Mutations in a minibinder designed against ribosomal protein bS20c

The target is the small ribosomal subunit protein bS20c from Ochrophyta.

Target sequence: MTNIKSAQKRVLIAKRNEIRNRKYKSMVKTYTKKYFVLIENHRTNPTQENLKLITHAEGVVFSKIDKAVKKNIFHKNTAARKKSQISMVIKKDLIKTN

Starting binder sequence: QSLRLLKLKKKMRKIVRKYRKDGLKDKKAFEKEVKELLPDADEYELFLVEQEADDEIDKLVDSGELSDKDADKADKDVEHTFDKVSADNMSRAQ

Computed backbone of the complex, before any changes:
């Protein structure tokens, strides 16, 4: 009887974690898109205010990725890769280097 | 943007749907198909194609074709696969 209730509790915790993981990953994706929008806005209208918004948004995105590691949502290798790849996308797609 | 990137995204969506149709059982076959799709992909292409795979998983959840449990597993399998592909592509750049 107690083993059945313990198994049911573990199933409920696992389901809660699966939902939490997907919601957190969706939030990281949303903040990454907002960061990309700010960079595009600066590209079309370069201002010092836009630069400050970009710097802040970058910190927010990377902080959320780091928190995902702490929450065991991302492995460390995945987080490092995503940060590096985000930087590359911004360099090639959103900020021209010419 | 490019025709190449559009083709890679389309093929990636098919690979995800095939893996879902398999019931997420044959991770090795999934990994092989992704590696064969992206042997020359740079980090820019890898990020965008992985994002497409993530979006396809979200669509499958929204349509009811994939549970949250299976979506969480699929997300992890995608992440693990792209970690491997990225590492393999970087080692060949030496």
């Amino acid at each position: 009887m107690t083993n059945i209730k313990s198994a049911q509790k573990r199933v409920l915790i696992a389901k809660r974690n699966e939902i939490r993981n997907r919601k957190y990953k969706s939030m990281v994706k949303t903040y990454t898109k907002k960061y990309f929008v700010l960079i595009e806005n600066h590209r079309t209208n370069p201002t010092q205010e836009n630069l400050k918004l970009i710097t802040h948004a970058e910190g927010v995105v990377f902080s959320k990725i780091d928190k995902a590691v702490k929450k065991n949502i991302f492995h460390k290798n995945t987080a490092a890769r995503k940060k590096s790849q985000i930087s590359m996308v911004i360099k090639k797609d959103l900020i021209k280097t010419n | 943007q490019s025709l190449r990137l559009l083709k890679l995204k389309k093929k990636m969506r098919k690979i995800v749907r095939k893996y879902r149709k398999d019931g997420l059982k044959d991770k090795k076959a999934f990994e092989k198909e992704v590696k064969e799709l992206l042997p020359d992909a740079d980090e820019y292409e890898l990020f965008l194609v992985e994002q497409e795979a993530d979006d396809e998983i979200d669509k499958l959840v929204d349509s009811g074709e994939l549970s949250d449990k299976d979506a969480d597993k699929a997300d992890k399998d995608v992440e693990h696969t792209f970690d491997k592909v990225s590492a393999d592509n970087m080692s060949r750049a030496q």

Every structure and every effect on binding described here was predicted by computation, not measured.

1. Y44M, in binder helix 3, together with D83H, in helix 4, was predicted to bind far worse than the starting design. Met44 still packed against target Val89 but no longer against Lys92. Binder Asp83 had hydrogen-bonded to target Thr78 and formed a salt bridge with Arg81, whereas His83 only grazed Asn77 and Arg81. Losing that charge pair may have mattered, though the two mutations were not separated.

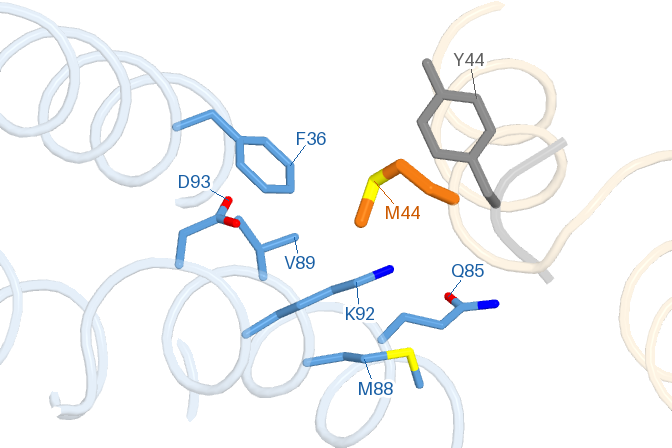
Y44M near target Val89 and Lys92, with the old side chain in gray, the new one in orange and target residues in blue. Only one of the repeated predictions is pictured each time, with dashes for its possible hydrogen bonds; the text counts only contacts that most of the models share.

2. With D55Y and D58A, predicted binding was greatly reduced. Both helix 3 aspartates had formed salt bridges with target Lys29, and Asp58 also with Arg22. Neither replacement can balance a positive charge. The complex could not be modelled reliably, so the new contacts were unknown.

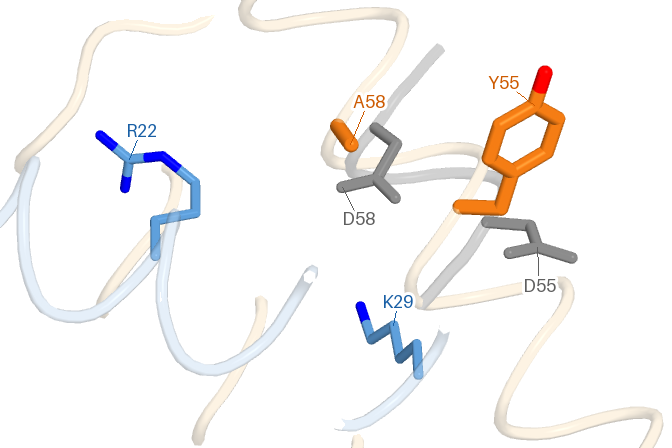
D55Y and D58A with target Arg22 and Lys29.

3. The combination of E43Y and Y44R was far inferior by the score. At the start of binder helix 3, Glu43 had hydrogen-bonded to target Gln85, and Tyr44 had rested on Val89 and Lys92. No dependable binding arrangement emerged. A bulky ring at 43 or an arginine near the target's Lys92 could each have been unfavorable.

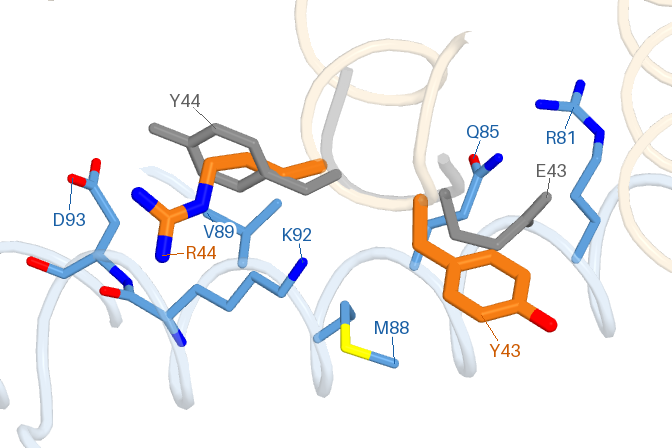
E43Y and Y44R laid onto the earlier design's pose, near target Gln85, Val89 and Lys92.

4. E43S with V61E was predicted to be strongly deleterious. Serine may have been too short to replace binder Glu43 against target Gln85. Farther along helix 3, glutamate replaced a valine that had packed against target Arg22. The binder's placement became uncertain, leaving both explanations open.

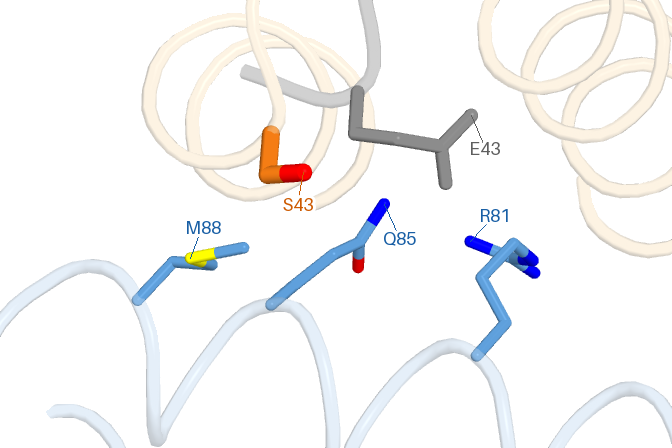
E43S near target Arg81, Gln85 and Met88.

5. E43Q and D54E, both in helix 3, together improved predicted binding. Gln43 preserved the hydrogen bond to target Gln85 and packed against Met88. Binder Asp54 had scarcely reached target Lys29, but glutamate, one methylene longer, formed a salt bridge with Lys82. Either change could have supplied the gain, and both were carried forward in what was now the best design so far.

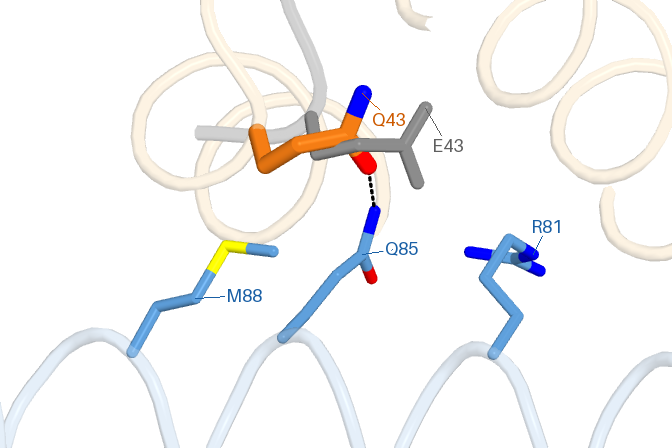
E43Q near target Arg81, Gln85 and Met88.

6. The design carrying E79F and F82Y in helix 4 was predicted to bind worse than the best design so far. Phe79 retained the glutamate's packing on target Phe74 and Thr78 and added Lys82, but could not keep its salt bridge to Lys25. Binder Asp72 took up that lysine, while Asp58 lost its bridge to target Arg22. Binder position 82 remained marginal beside target Arg81. The extra packing apparently did not compensate for the rearranged charge pairs.

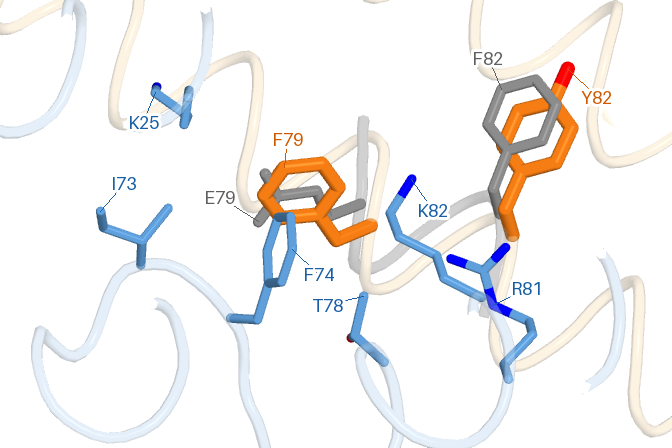
E79F and F82Y with target Lys25, Phe74, Thr78, Arg81 and Lys82.

7. A71Y with F82W, also in helix 4, greatly reduced predicted binding. Tyr71 packed against target Arg22, which alanine had only brushed, while Trp82 made as little contact with target Arg81 as phenylalanine had. Binder Lys69, Glu79 and Asp83 lost packing on target Glu18, Phe74 and Thr78, respectively. The larger rings may have disturbed how the helix lay on the target.

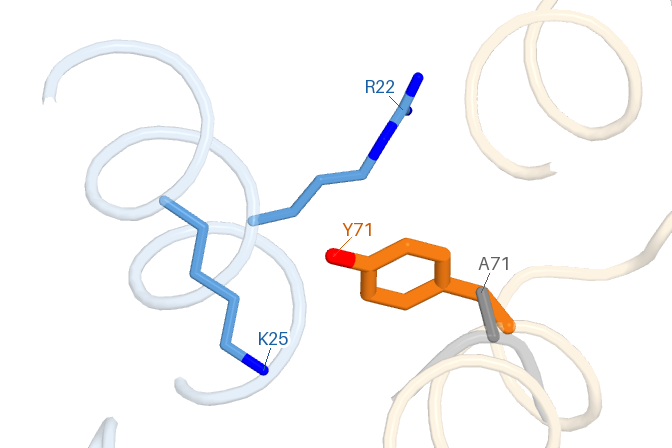
A71Y near target Arg22 and Lys25.

8. Introducing I57W and D58N into helix 3 gave a design that was inferior by the score. Neither residue at 57 made lasting contact with the target. Asn58 had only a hydrogen bond to target Arg22 in place of the aspartate's salt bridges to Arg22 and Lys29, and binder Asp55 lost a bridge to target Lys33. Since asparagine is close to aspartate in shape, the missing charge was a plausible cause.

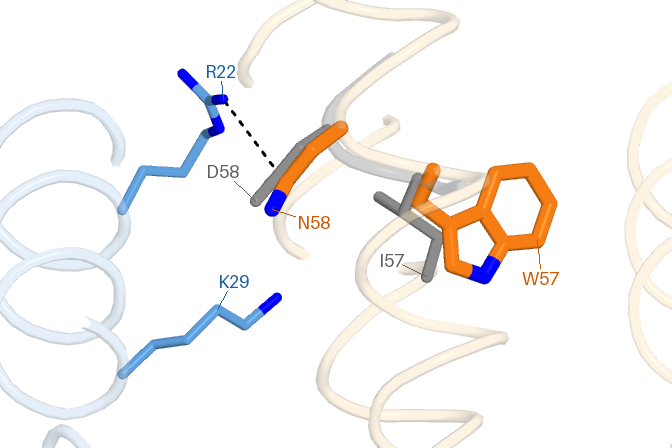
I57W and D58N with target Arg22 and Lys29.

9. K59E and D83N were jointly predicted to be deleterious. Position 59, in helix 3, stayed clear of the target. Asn83 hydrogen-bonded to target Thr78 and Arg81 but could not form a salt bridge. Binder Glu79 also lost its contacts with target Lys25 and Phe74, suggesting a wider loosening of helix 4.

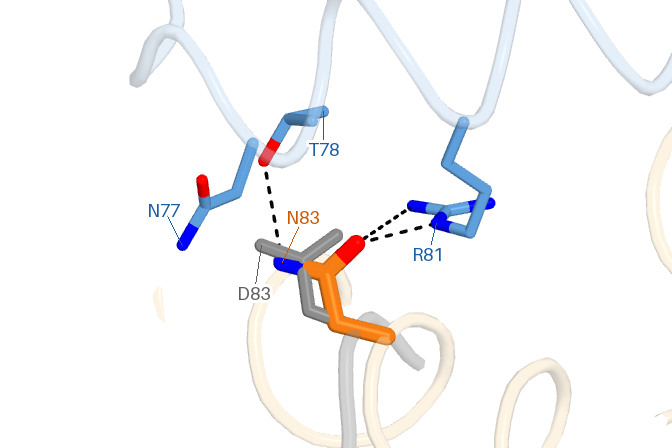
D83N near target Asn77, Thr78 and Arg81.

10. For E50D with S86M, predicted binding was greatly reduced. Glu50, in binder helix 3, had paired with target Arg81 and Lys82, and Ser86, in helix 4, had packed on the same arginine. Aspartate may have fallen short, or methionine may have crowded the site, but the modelled complex was too uncertain to tell.

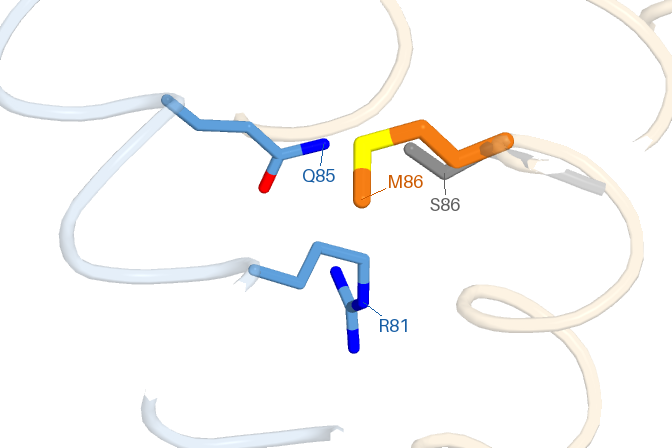
S86M laid onto the earlier design's pose, near target Arg81 and Gln85.

11. A29E combined with D83N was predicted to bind worse. Binder position 29, in helix 2, had no persistent target contact before or after. Asn83 again hydrogen-bonded to target Thr78 and Arg81 without a salt bridge, and binder Glu79 again lost target Lys25 and Phe74. The recurrence with a different partner mutation pointed toward D83N, although it was never tested alone.

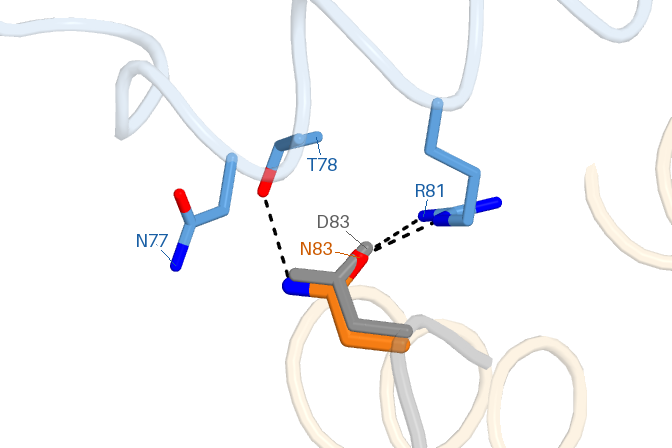
D83N with target Asn77, Thr78 and Arg81.

12. The single mutation D68L, in helix 4, was predicted to be essentially neutral. Leucine gave up the salt bridge to target Arg22, stayed against Ile19 and gained packing on Glu18, which binder Lys69 lost. Nonpolar contact may have offset the charge pair, or the pair may have contributed little. Asp68 was retained.

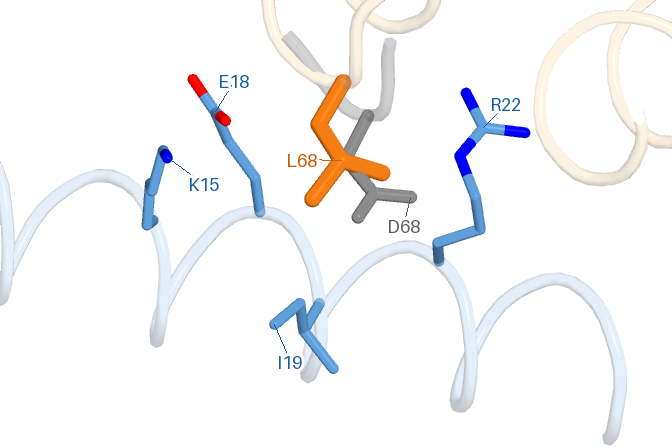
D68L near target Glu18, Ile19 and Arg22.

13. Pairing I57Y with S86L made the design far inferior by the score. Binder Ile57 had made no regular target contact, whereas Ser86 had lain against target Arg81. As in design 10, a larger hydrophobic residue at 86 coincided with an unreliable model of the complex. This suggested limited room there, though a structural effect of Tyr57 could not be excluded.

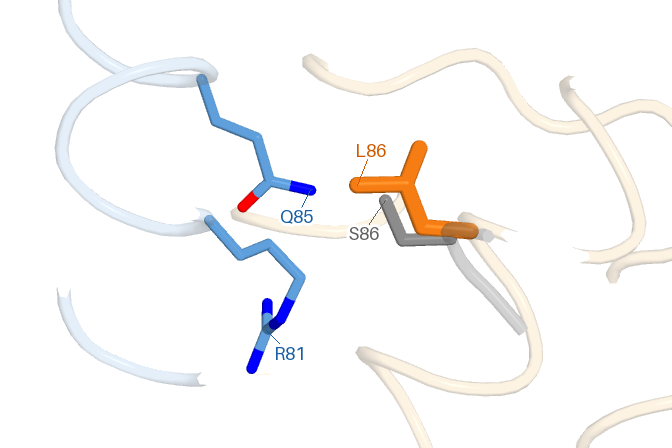
S86L laid onto the earlier design's pose, near target Arg81 and Gln85.

14. Q51M alone, in the middle of helix 3, was predicted to be beneficial. Glutamine had made only glancing contact with target Thr32, while methionine packed against Lys29, Thr32 and Lys33. Lysines have long hydrocarbon stems, and these, with the threonine methyl group, probably offered a suitable surface for a flexible nonpolar side chain. Met51 was added to the best design so far.

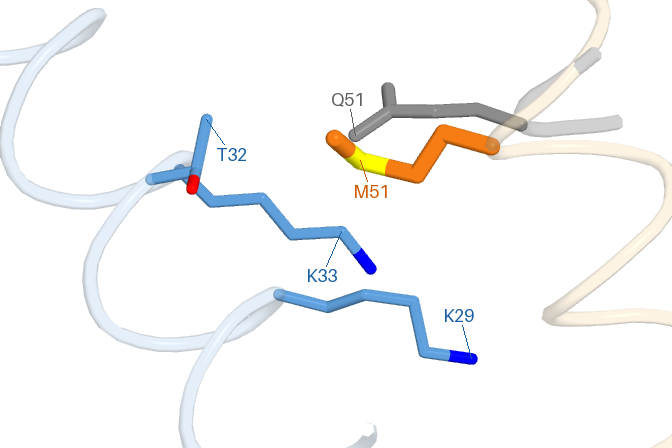
Q51M with target Lys29, Thr32 and Lys33.

15. E54D with D58S reduced predicted binding. Returning binder position 54 to aspartate removed the salt bridge to target Lys82 and most of the contact with Lys29. Ser58 hardly reached target Arg22 and Lys29, both previously salt-bridged, and binder Val61 lost its packing on Arg22. The result was consistent with a need for both reach and negative charge along this stretch of helix 3.

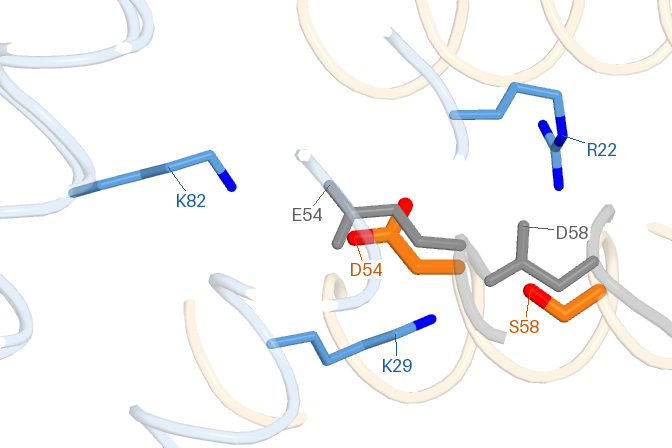
E54D and D58S with target Arg22, Lys29 and Lys82.

16. The design with Q43M and I57A was predicted to bind far worse. Met43 still touched target Met88 but lost the glutamine's hydrogen bond and packing with Gln85. Binder position 57 remained out of contact, and parts of helix 4 lost contacts with target Glu18 and Thr78. The missing hydrogen bond may have contributed, as may poorer packing within the binder around Ala57.

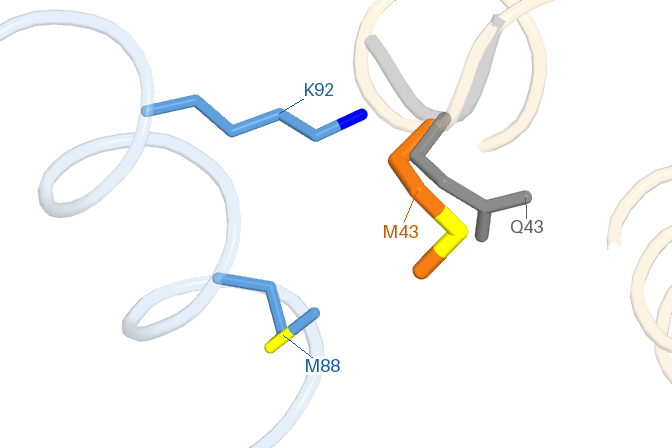
Q43M near target Met88 and Lys92, with the old binder laid onto the new pose.

17. Y44A and E52A, both in helix 3, produced a design that was superior by the score. Tyr44 had by then been packing only on target Val89, whereas the smaller alanine touched both Met88 and Val89. Binder Phe47 also reached Val89, although Leu48 lost target Phe36 and Met51 lost Lys29. Removing the ring may have let this end of the helix settle closer. Position 52 made no stable target contact, but alanine there could have favored the helix. Both mutations joined the best design so far.

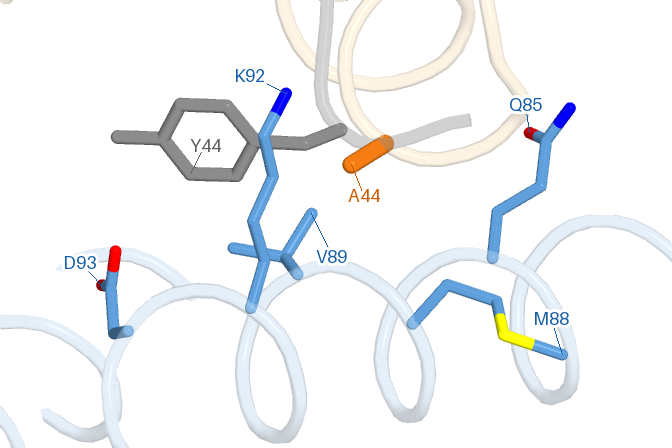
Y44A near target Gln85, Met88, Val89 and Lys92.

18. With D55N and D68N, predicted binding was about unchanged. Asn55 made a hydrogen bond to target Lys29 in place of salt bridges to Lys29 and Lys33. Asn68 lost the bridge to target Arg22 and only skimmed the surface. A new bridge from binder Asp75 to target Lys25 may have compensated, or these aspartates may have mattered little. The mutations were not kept.

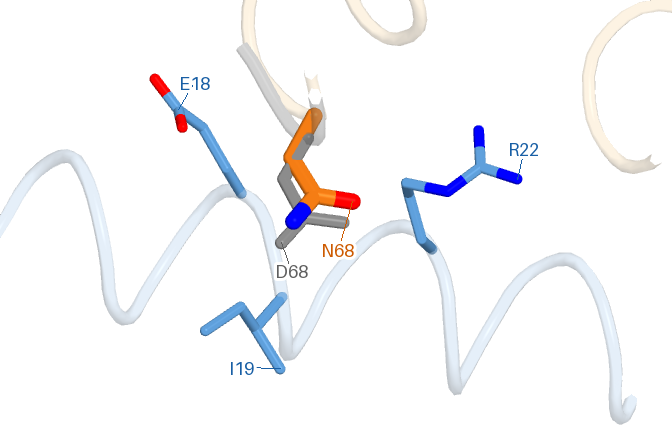
D68N near target Glu18, Ile19 and Arg22.

19. D42L together with L46V was predicted to be deleterious. Asp42, in the binder loop before helix 3, had formed a salt bridge with target Lys92, and leucine found no lasting contact. Binder position 46 remained at the fringe of target Gln85. The lost bridge was the clearest change, though valine also suits a helix less well than leucine.

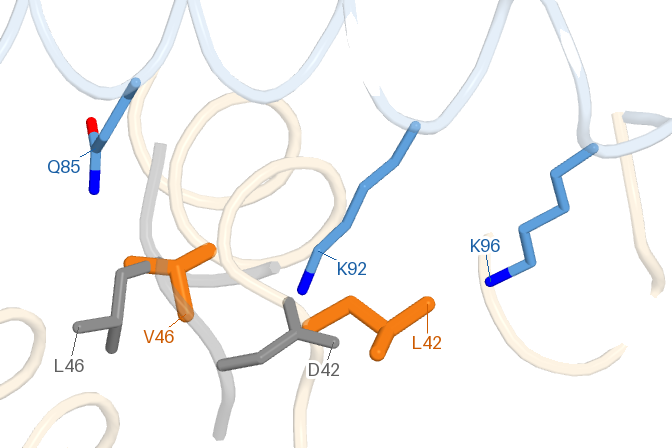
D42L and L46V with target Gln85, Lys92 and Lys96.

The best design overall was design 17, carrying E43Q, Y44A, Q51M, E52A and D54E. It was predicted to bind far better than the starting design, and its interface was modelled with confidence.

Final binder sequence: QSLRLLKLKKKMRKIVRKYRKDGLKDKKAFEKEVKELLPDADQAELFLVEMAAEDEIDKLVDSGELSDKDADKADKDVEHTFDKVSADNMSRAQ

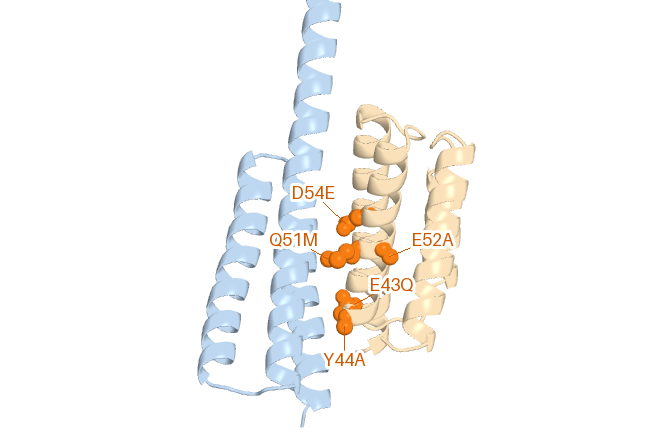
The final complex, with the target in pale blue, the binder in pale orange and side chains that differ from the start as orange spheres.

Against this lysine- and arginine-rich target, the predictions favored well-placed acidic residues on binder helices 3 and 4 and the loop before them. Asp42 paired with target Lys92, Glu50 with Arg81 and Lys82, Glu54 with Lys82, Asp58 with Arg22 and Lys29, Glu79 with Lys25, and Asp83 with Arg81. Designs that neutralized or shortened these side chains were predicted to bind worse, although each also carried a second mutation. Binder Asp55 and Asp68 tolerated amides, showing that not every salt bridge was needed.

Among the uncharged contacts, the predictions favored glutamine at binder position 43 to hydrogen-bond to target Gln85, a small alanine at 44 against Met88 and Val89, and methionine at 51 against Thr32 and Lys33. Binder Phe47, never mutated, packed against a patch including target Phe36, Ile86 and Val89. The changes to avoid, with the same caution about paired mutations, were loss of the long polar side chain at binder position 43, long residues such as methionine or arginine at 44, larger hydrophobic residues at 86, and added aromatic bulk at 71, 79 and 82.